Student: The target is acyl carrier protein from Mycobacteroides.

Its sequence is: MNSGNGTVHGVHEIIRGLAPLRRDEIATTDRIIDDLGYDSVRAVELCVVLEMEFELRPITETEAIGMRTVGDVVGLVLERIASSSNDECLS

The starting minibinder is: SLREAAEEIKEFYRGSEDRGLAIELKVIYRMIENEEDKELIREKIRDARREAEKEGDERARKLIDKLEALV

Modelled complex:
């Protein structure tokens, strides 16, 4: 599976599946709390699922606060994955 | 300790076909680390314990016991 496209799809599915306000489709502009109904416990669950599914380093509370929209979450995951690949080349 | 629990949860996730339970255990760990309300943590623990008993998952049960001791 293509890592870039499959990752975005995977993140979208995780966000949609955990959202208290279930929707058939979500948009990158949908707000995690305001539009999808997340609370603090669900936000923790979202971070944990992303970390375990994509083998990310722990998402900090500061980073979690910055995840206002679906697009913010996708961007964070993509950034972390890109960083992990670059860490292998520490020259 | 909390760090030992984190490592065991990671190993459980990689070796288990029940990834949902592994995720629940990690959520409990994160709630403890974040110092969330203890009653909320205990509620999550009870939910995870019921799932582990339903699945007959002794490894999960032991991890849940370890996490509960840290609350």
């Amino acid at each position: 599976m293509n890592s870039g496209n499959g990752t975005v799809h995977g993140v979208h599915e995780i966000i949609r599946g955990l959202a208290p306000l279930r929707r058939d489709e979500i948009a990158t502009t949908d707000r995690i709390i305001d539009d999808l109904g997340y609370d603090s416990v669900r936000a923790v669950e979202l971070c944990v699922v992303l970390e375990m599914e994509f083998e990310l380093r722990p998402i900090t509370e500061t980073e979690a606060i910055g995840m206002r929209t679906v697009g913010d979450v996708v961007g964070l995951v993509l950034e972390r994955i890109a960083s992990s690949s670059n860490d292998e080349c520490l020259s | 300790s909390l760090r030992e629990a984190a490592e065991e949860i990671k190993e459980f996730y990689r070796g288990s076909e029940d990834r949902g339970l592994a995720i629940e255990l990690k959520v409990i760990y994160r709630m403890i680390e974040n110092e969330e309300d203890k009653e909320l943590i205990r509620e999550k623990i009870r939910d995870a314990r019921r799932e582990a008993e339903k699945e007959g998952d002794e490894r999960a049960r032991k991890l849940i016991d370890k996490l509960e001791a840290l609350v």

Tutor: Every structure and every shift in binding here comes from computation, not from measurement.

Student: The first trial is R30M, in the binder's second helix. What happens?

Tutor: It is predicted to bind worse. Binder Arg30 rests against target Val44 and forms a salt bridge with target Glu51, and with methionine the binder has no reliable placement. Methionine is long and greasy but uncharged, so the lost charge pair is the likely cause. The starting design remains the template, the best design so far.

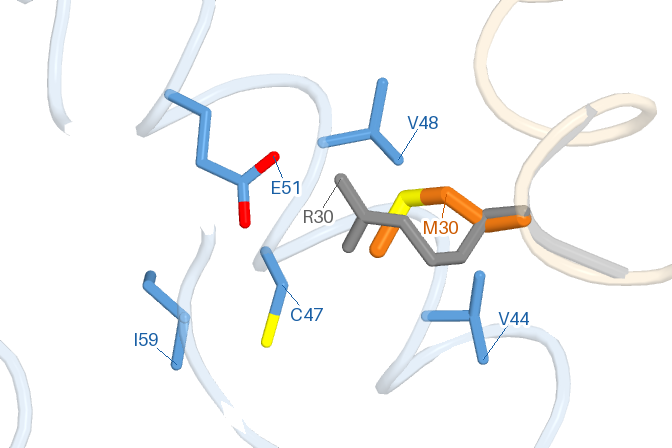
R30M laid onto the template's pose, with the old side chain gray, the new one orange, and target residues including Val44 and Glu51 blue. Here and below, any dashes link polar atoms that lie close in one sampled model; the text goes by what most predictions agree on, which may be fewer bonds.

Student: What about K44Q, in the third helix?

Tutor: Predicted binding improves, and K44Q enters the template. Binder Lys44 has no lasting contact, whereas Gln44 lies against target Val41, perhaps because a neutral side chain is easier to place beside a valine. Elsewhere, binder Arg19 gains a salt bridge to target Glu53, and binder Val27 reaches target Val44.

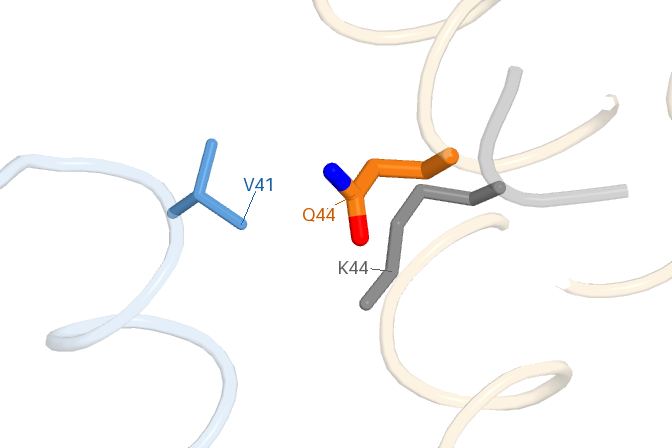
K44Q beside target Val41.

Student: How does V27A+M31Y+L40V fare?

Tutor: It comes out far behind the template, with no dependable pose. In the binder's second helix, Val27 covers target Val44, Glu45 and Val48, while Met31 meets target Val41 and Val44. Binder Leu40, in the third helix, only grazes target Ser40. Alanine may leave a gap over the valines and tyrosine may crowd them, but the effects cannot be separated.

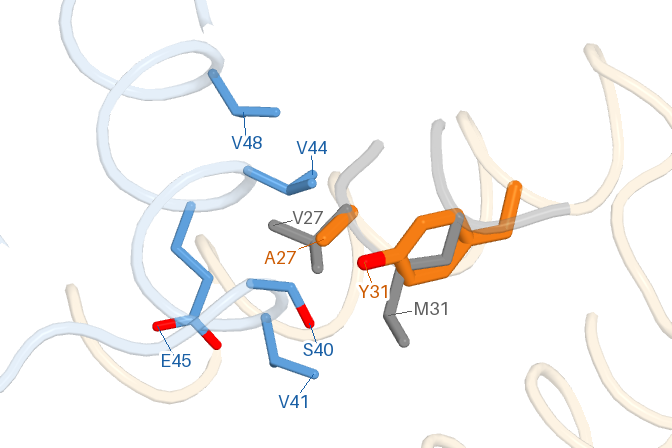
V27A and M31Y with target Val41, Val44, Glu45 and Val48.

Student: And K26M+M31F+N34M+E36M?

Tutor: Computed binding goes down. Binder position 26 trades target Val48 for Met52, while binder Phe31 keeps the contacts with target Val41 and Val44. Binder Met34 sits more firmly on target Val44 than asparagine does, and loop position 36 goes from brushing target Ser40 and Val44 to brushing Val41. Binder Arg30 gains target Val48, but both it and binder Val27 lose target Val44. The added hydrophobic groups may be displacing existing packing.

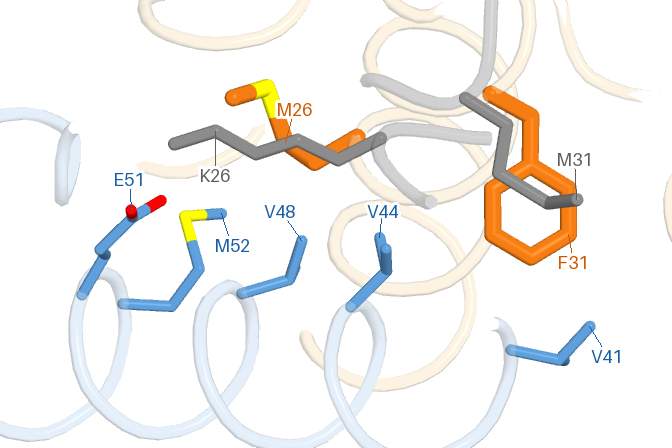
M31F and K26M with target Val41, Val44, Val48 and Met52.

Student: What does Y13H+I23E+E36R do?

Tutor: Predicted binding is greatly reduced, and no convincing complex emerges. Ile23, in the binder's second helix, lies on target Val49 and Met52, a nonpolar surface that probably suits glutamate poorly. The trial also replaces binder Tyr13, which reaches target Met52 from the first helix, and reverses the charge at binder position 36, so the blame may be shared.

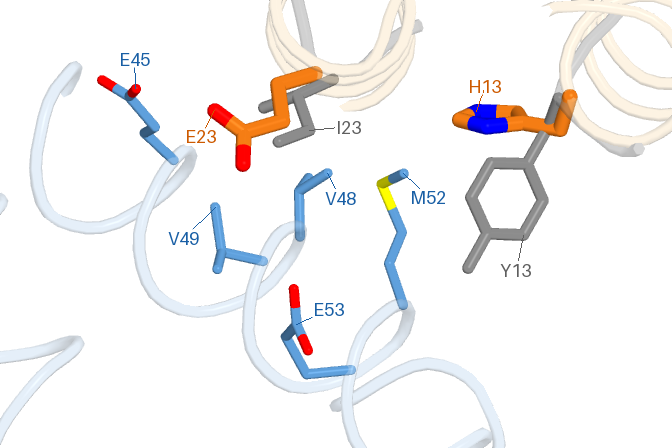
I23E and Y13H laid onto the template's pose, near target Val48, Val49 and Met52.

Student: What comes of K26R+E36N+L40Y?

Tutor: This variant is predicted to bind far worse. In the template, binder Lys26 leans on target Val48, while binder Glu36 and Leu40 just skim the area around target Ser40. The variant has no trustworthy pose, and those modest contacts do not explain so large a loss.

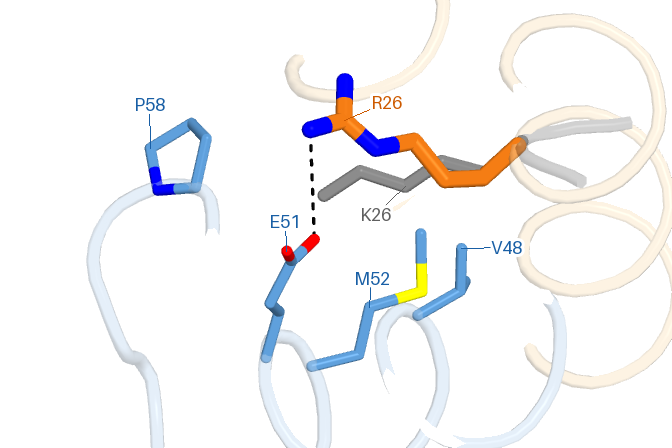
K26R with target Val48, Glu51, Met52 and Pro58.

Student: And R19Y alone, in the second helix?

Tutor: It falls behind in the prediction. Binder Arg19 pairs with target Glu53, whereas Tyr19 makes only glancing contact with target Met52 and Glu53. The ring apparently gains too little packing to replace the salt bridge.

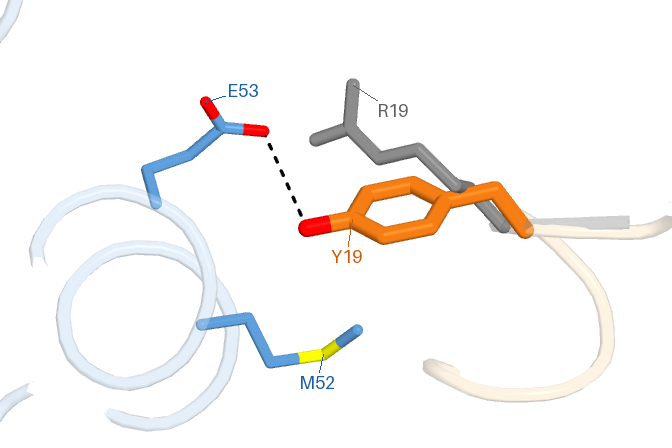
R19Y beside target Met52 and Glu53.

Student: How about R19M+R30E+E36D?

Tutor: Computed binding drops sharply, leaving the binder's placement uncertain. The arginines that pair with target Glu53 and Glu51 are both gone, and binder Glu30 would put a negative charge near target Glu51. That plausibly matters more than shortening the acid at binder position 36, though the trial does not isolate it.

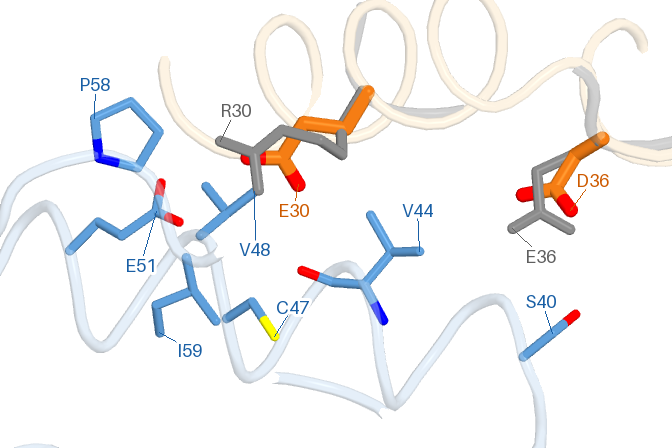
R30E and E36D laid onto the template's pose, near target Ser40, Val44 and Glu51.

Student: What is the result of Y13S+K26L+R30F?

Tutor: It is predicted to bind much worse, with no settled pose. The substitutions replace side chains that contact target Met52, Val48 and Val44, respectively. Phenylalanine also cannot form the salt bridge to target Glu51, which fits the suggestion from R30M that hydrophobicity is not enough at binder position 30.

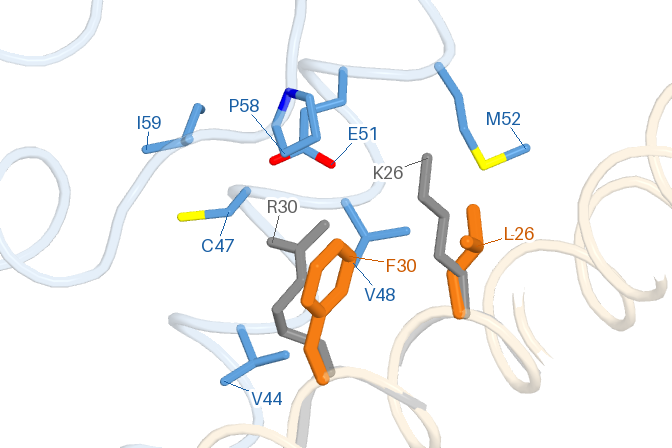
R30F and K26L laid onto the template's pose, near target Val44, Val48, Glu51 and Met52.

Student: What happens with Q44Y?

Tutor: Predicted binding falls steeply. Binder Gln44 rests on target Val41, but with tyrosine no reliable complex forms. The ring may be too bulky for this spot. Since glutamine also beats lysine, a neutral side chain of moderate size seems to suit it.

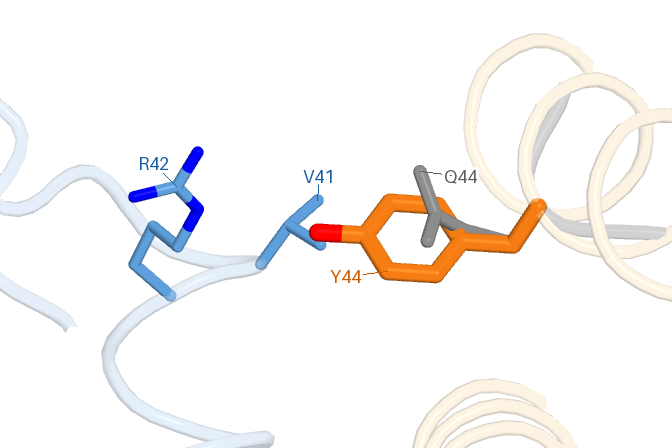
Q44Y laid onto the template's pose, near target Val41 and Arg42.

Student: And A22K+M31P+E36D?

Tutor: That comes out far behind, without a well-defined pose. Binder Ala22 has no regular contact and binder Glu36 only faint ones, but binder Met31 covers target Val41 and Val44. Proline removes that long side chain and lacks the backbone NH needed for helical hydrogen bonding, so it is the likeliest culprit. The template still carries only K44Q.

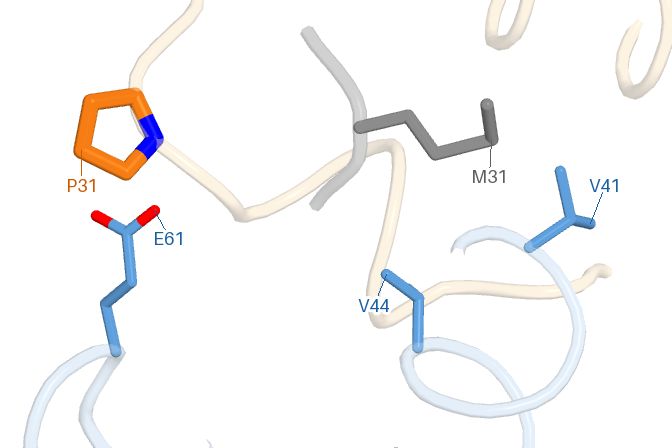
M31P laid onto the template's pose, near target Val41, Val44 and Glu61.

Student: How does N34W, in the second helix, turn out?

Tutor: Computed binding goes up, and the template takes on N34W. Binder Asn34 hardly reaches target Val44, while Trp34 lies against it and extends to target Thr60, Glu61 and Ala64. The broad indole ring probably buries surface that the small amide leaves open.

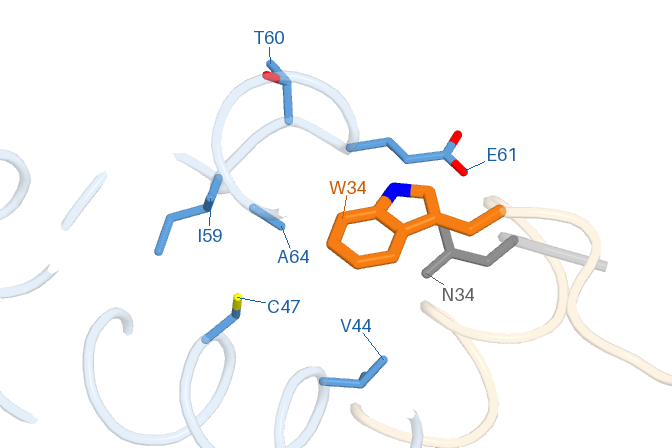
N34W with target Val44, Thr60, Glu61 and Ala64.

Student: What about G20R+V27M+R30K+E36F?

Tutor: It comes out ahead in the prediction, and all four substitutions are carried forward. Binder Lys30 keeps arginine's contact with target Val44 and its salt bridge to target Glu51. It adds packing against target Cys47 and Val48, plus a hydrogen bond to the backbone of target Ile59. In the binder's loop, Phe36 settles onto target Ser40, Val41 and Val44, a largely nonpolar patch that should suit a ring better than an acid.

Binder Met27 meets the same residues as valine, and position 20 has no stable contact before or after. Binder Ile23 gains target Val48, while binder Met31 loses target Val41. No single substitution can take the credit.

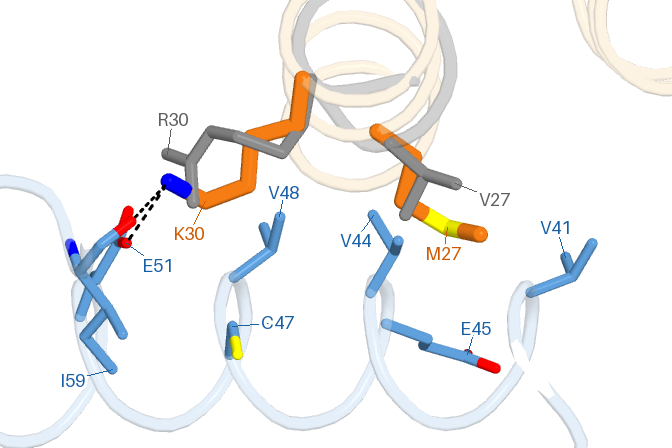
R30K and V27M with target Val44, Glu45, Cys47, Val48, Glu51 and Ile59.

Student: What does Y13A do?

Tutor: It is predicted to bind better and joins the template. By this stage binder Tyr13 no longer holds its contact with target Met52, and Ala13 has no steady partner either, so the contacts do not explain the gain.

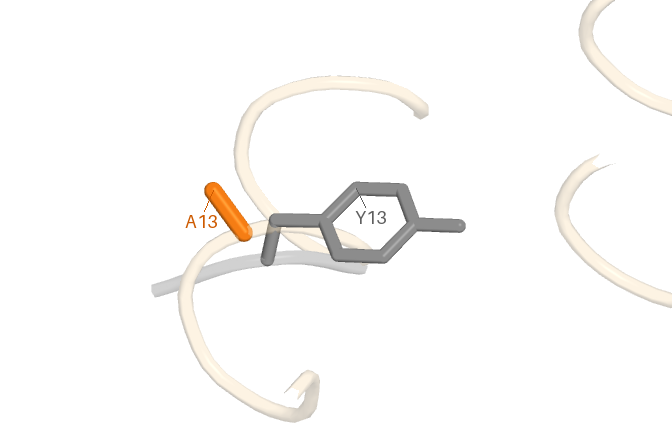
Y13A, with no target residue close enough to draw.

Student: And K10R, also in the first helix?

Tutor: Predicted binding is essentially unchanged, so the template stays as it is. Both side chains are positive, and neither engages the target consistently.

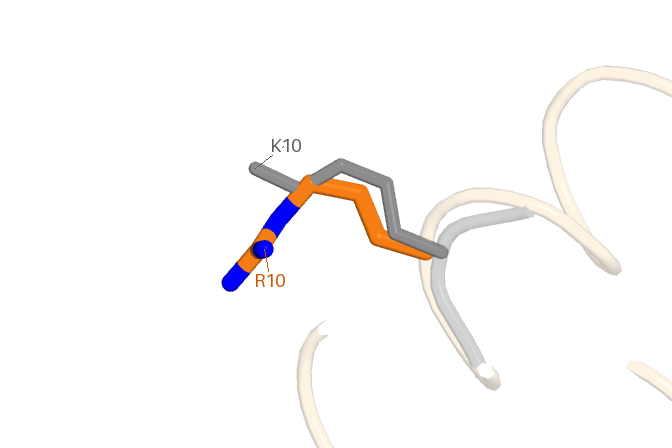
K10R, with no target residue near enough to show.

Student: How does E4R+K10R+D18N fare?

Tutor: Computed binding goes up, and this becomes the template. Binder positions 4 and 10, in the first helix, and 18, in a loop, have no persistent target contact in either form. Since K10R alone makes little difference, E4R or D18N probably contributes. Both remove negative charge, which might help against an acidic target, but that is an inference.

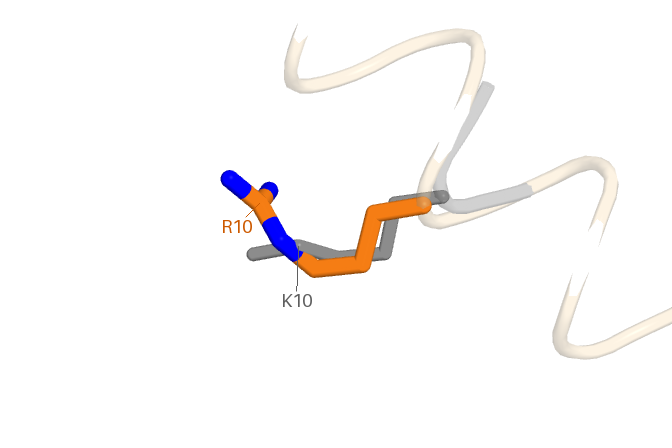
The K10R substitution of E4R+K10R+D18N, with no target residue close enough to draw.

Student: Which design is best overall?

Tutor: That last template, which is predicted to bind far better than the start and has a confidently modelled interface. It carries E4R+K10R+Y13A+D18N+G20R+V27M+R30K+N34W+E36F+K44Q.

Its sequence is: SLRRAAEEIREFARGSENRRLAIELKMIYKMIEWEFDKELIREQIRDARREAEKEGDERARKLIDKLEALV

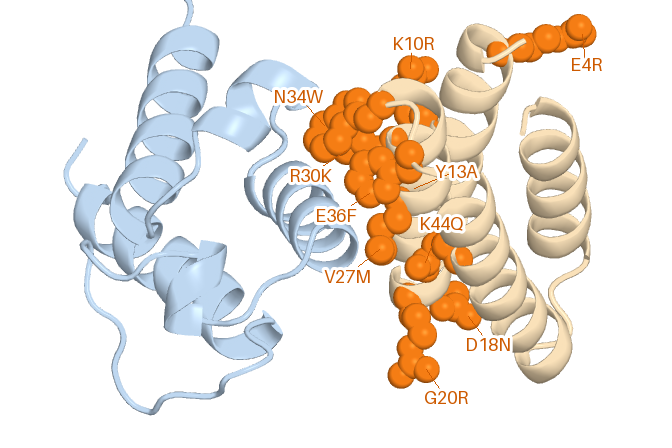
The final complex, with the target pale blue, the binder pale orange, and side chains that differ from the start as orange spheres.

Student: So what does this target want from a binder?

Tutor: The predictions favor nonpolar cover over target Val41, Val44, Val48, Val49 and Met52, mostly from the binder's second helix. Binder Ile23, Met27, Met31 and the long side chain of Lys26 supply the middle. Aromatic rings extend it, with binder Trp34 reaching target Thr60, Glu61 and Ala64, and binder Phe36 covering target Ser40 and Val41.

They also favor positive side chains alongside: binder Arg19 for target Glu53, and lysine or arginine at binder position 30 for target Glu51. Glutamine is the best of the residues tried at binder position 44, although it is not among the final contacts.

The predictions argue against removing or reversing those positive charges, and against tyrosine at binder position 44. Less certainly, since the evidence comes from combined substitutions, they disfavor an acid at binder position 23, a very small side chain at 27 and proline at 31.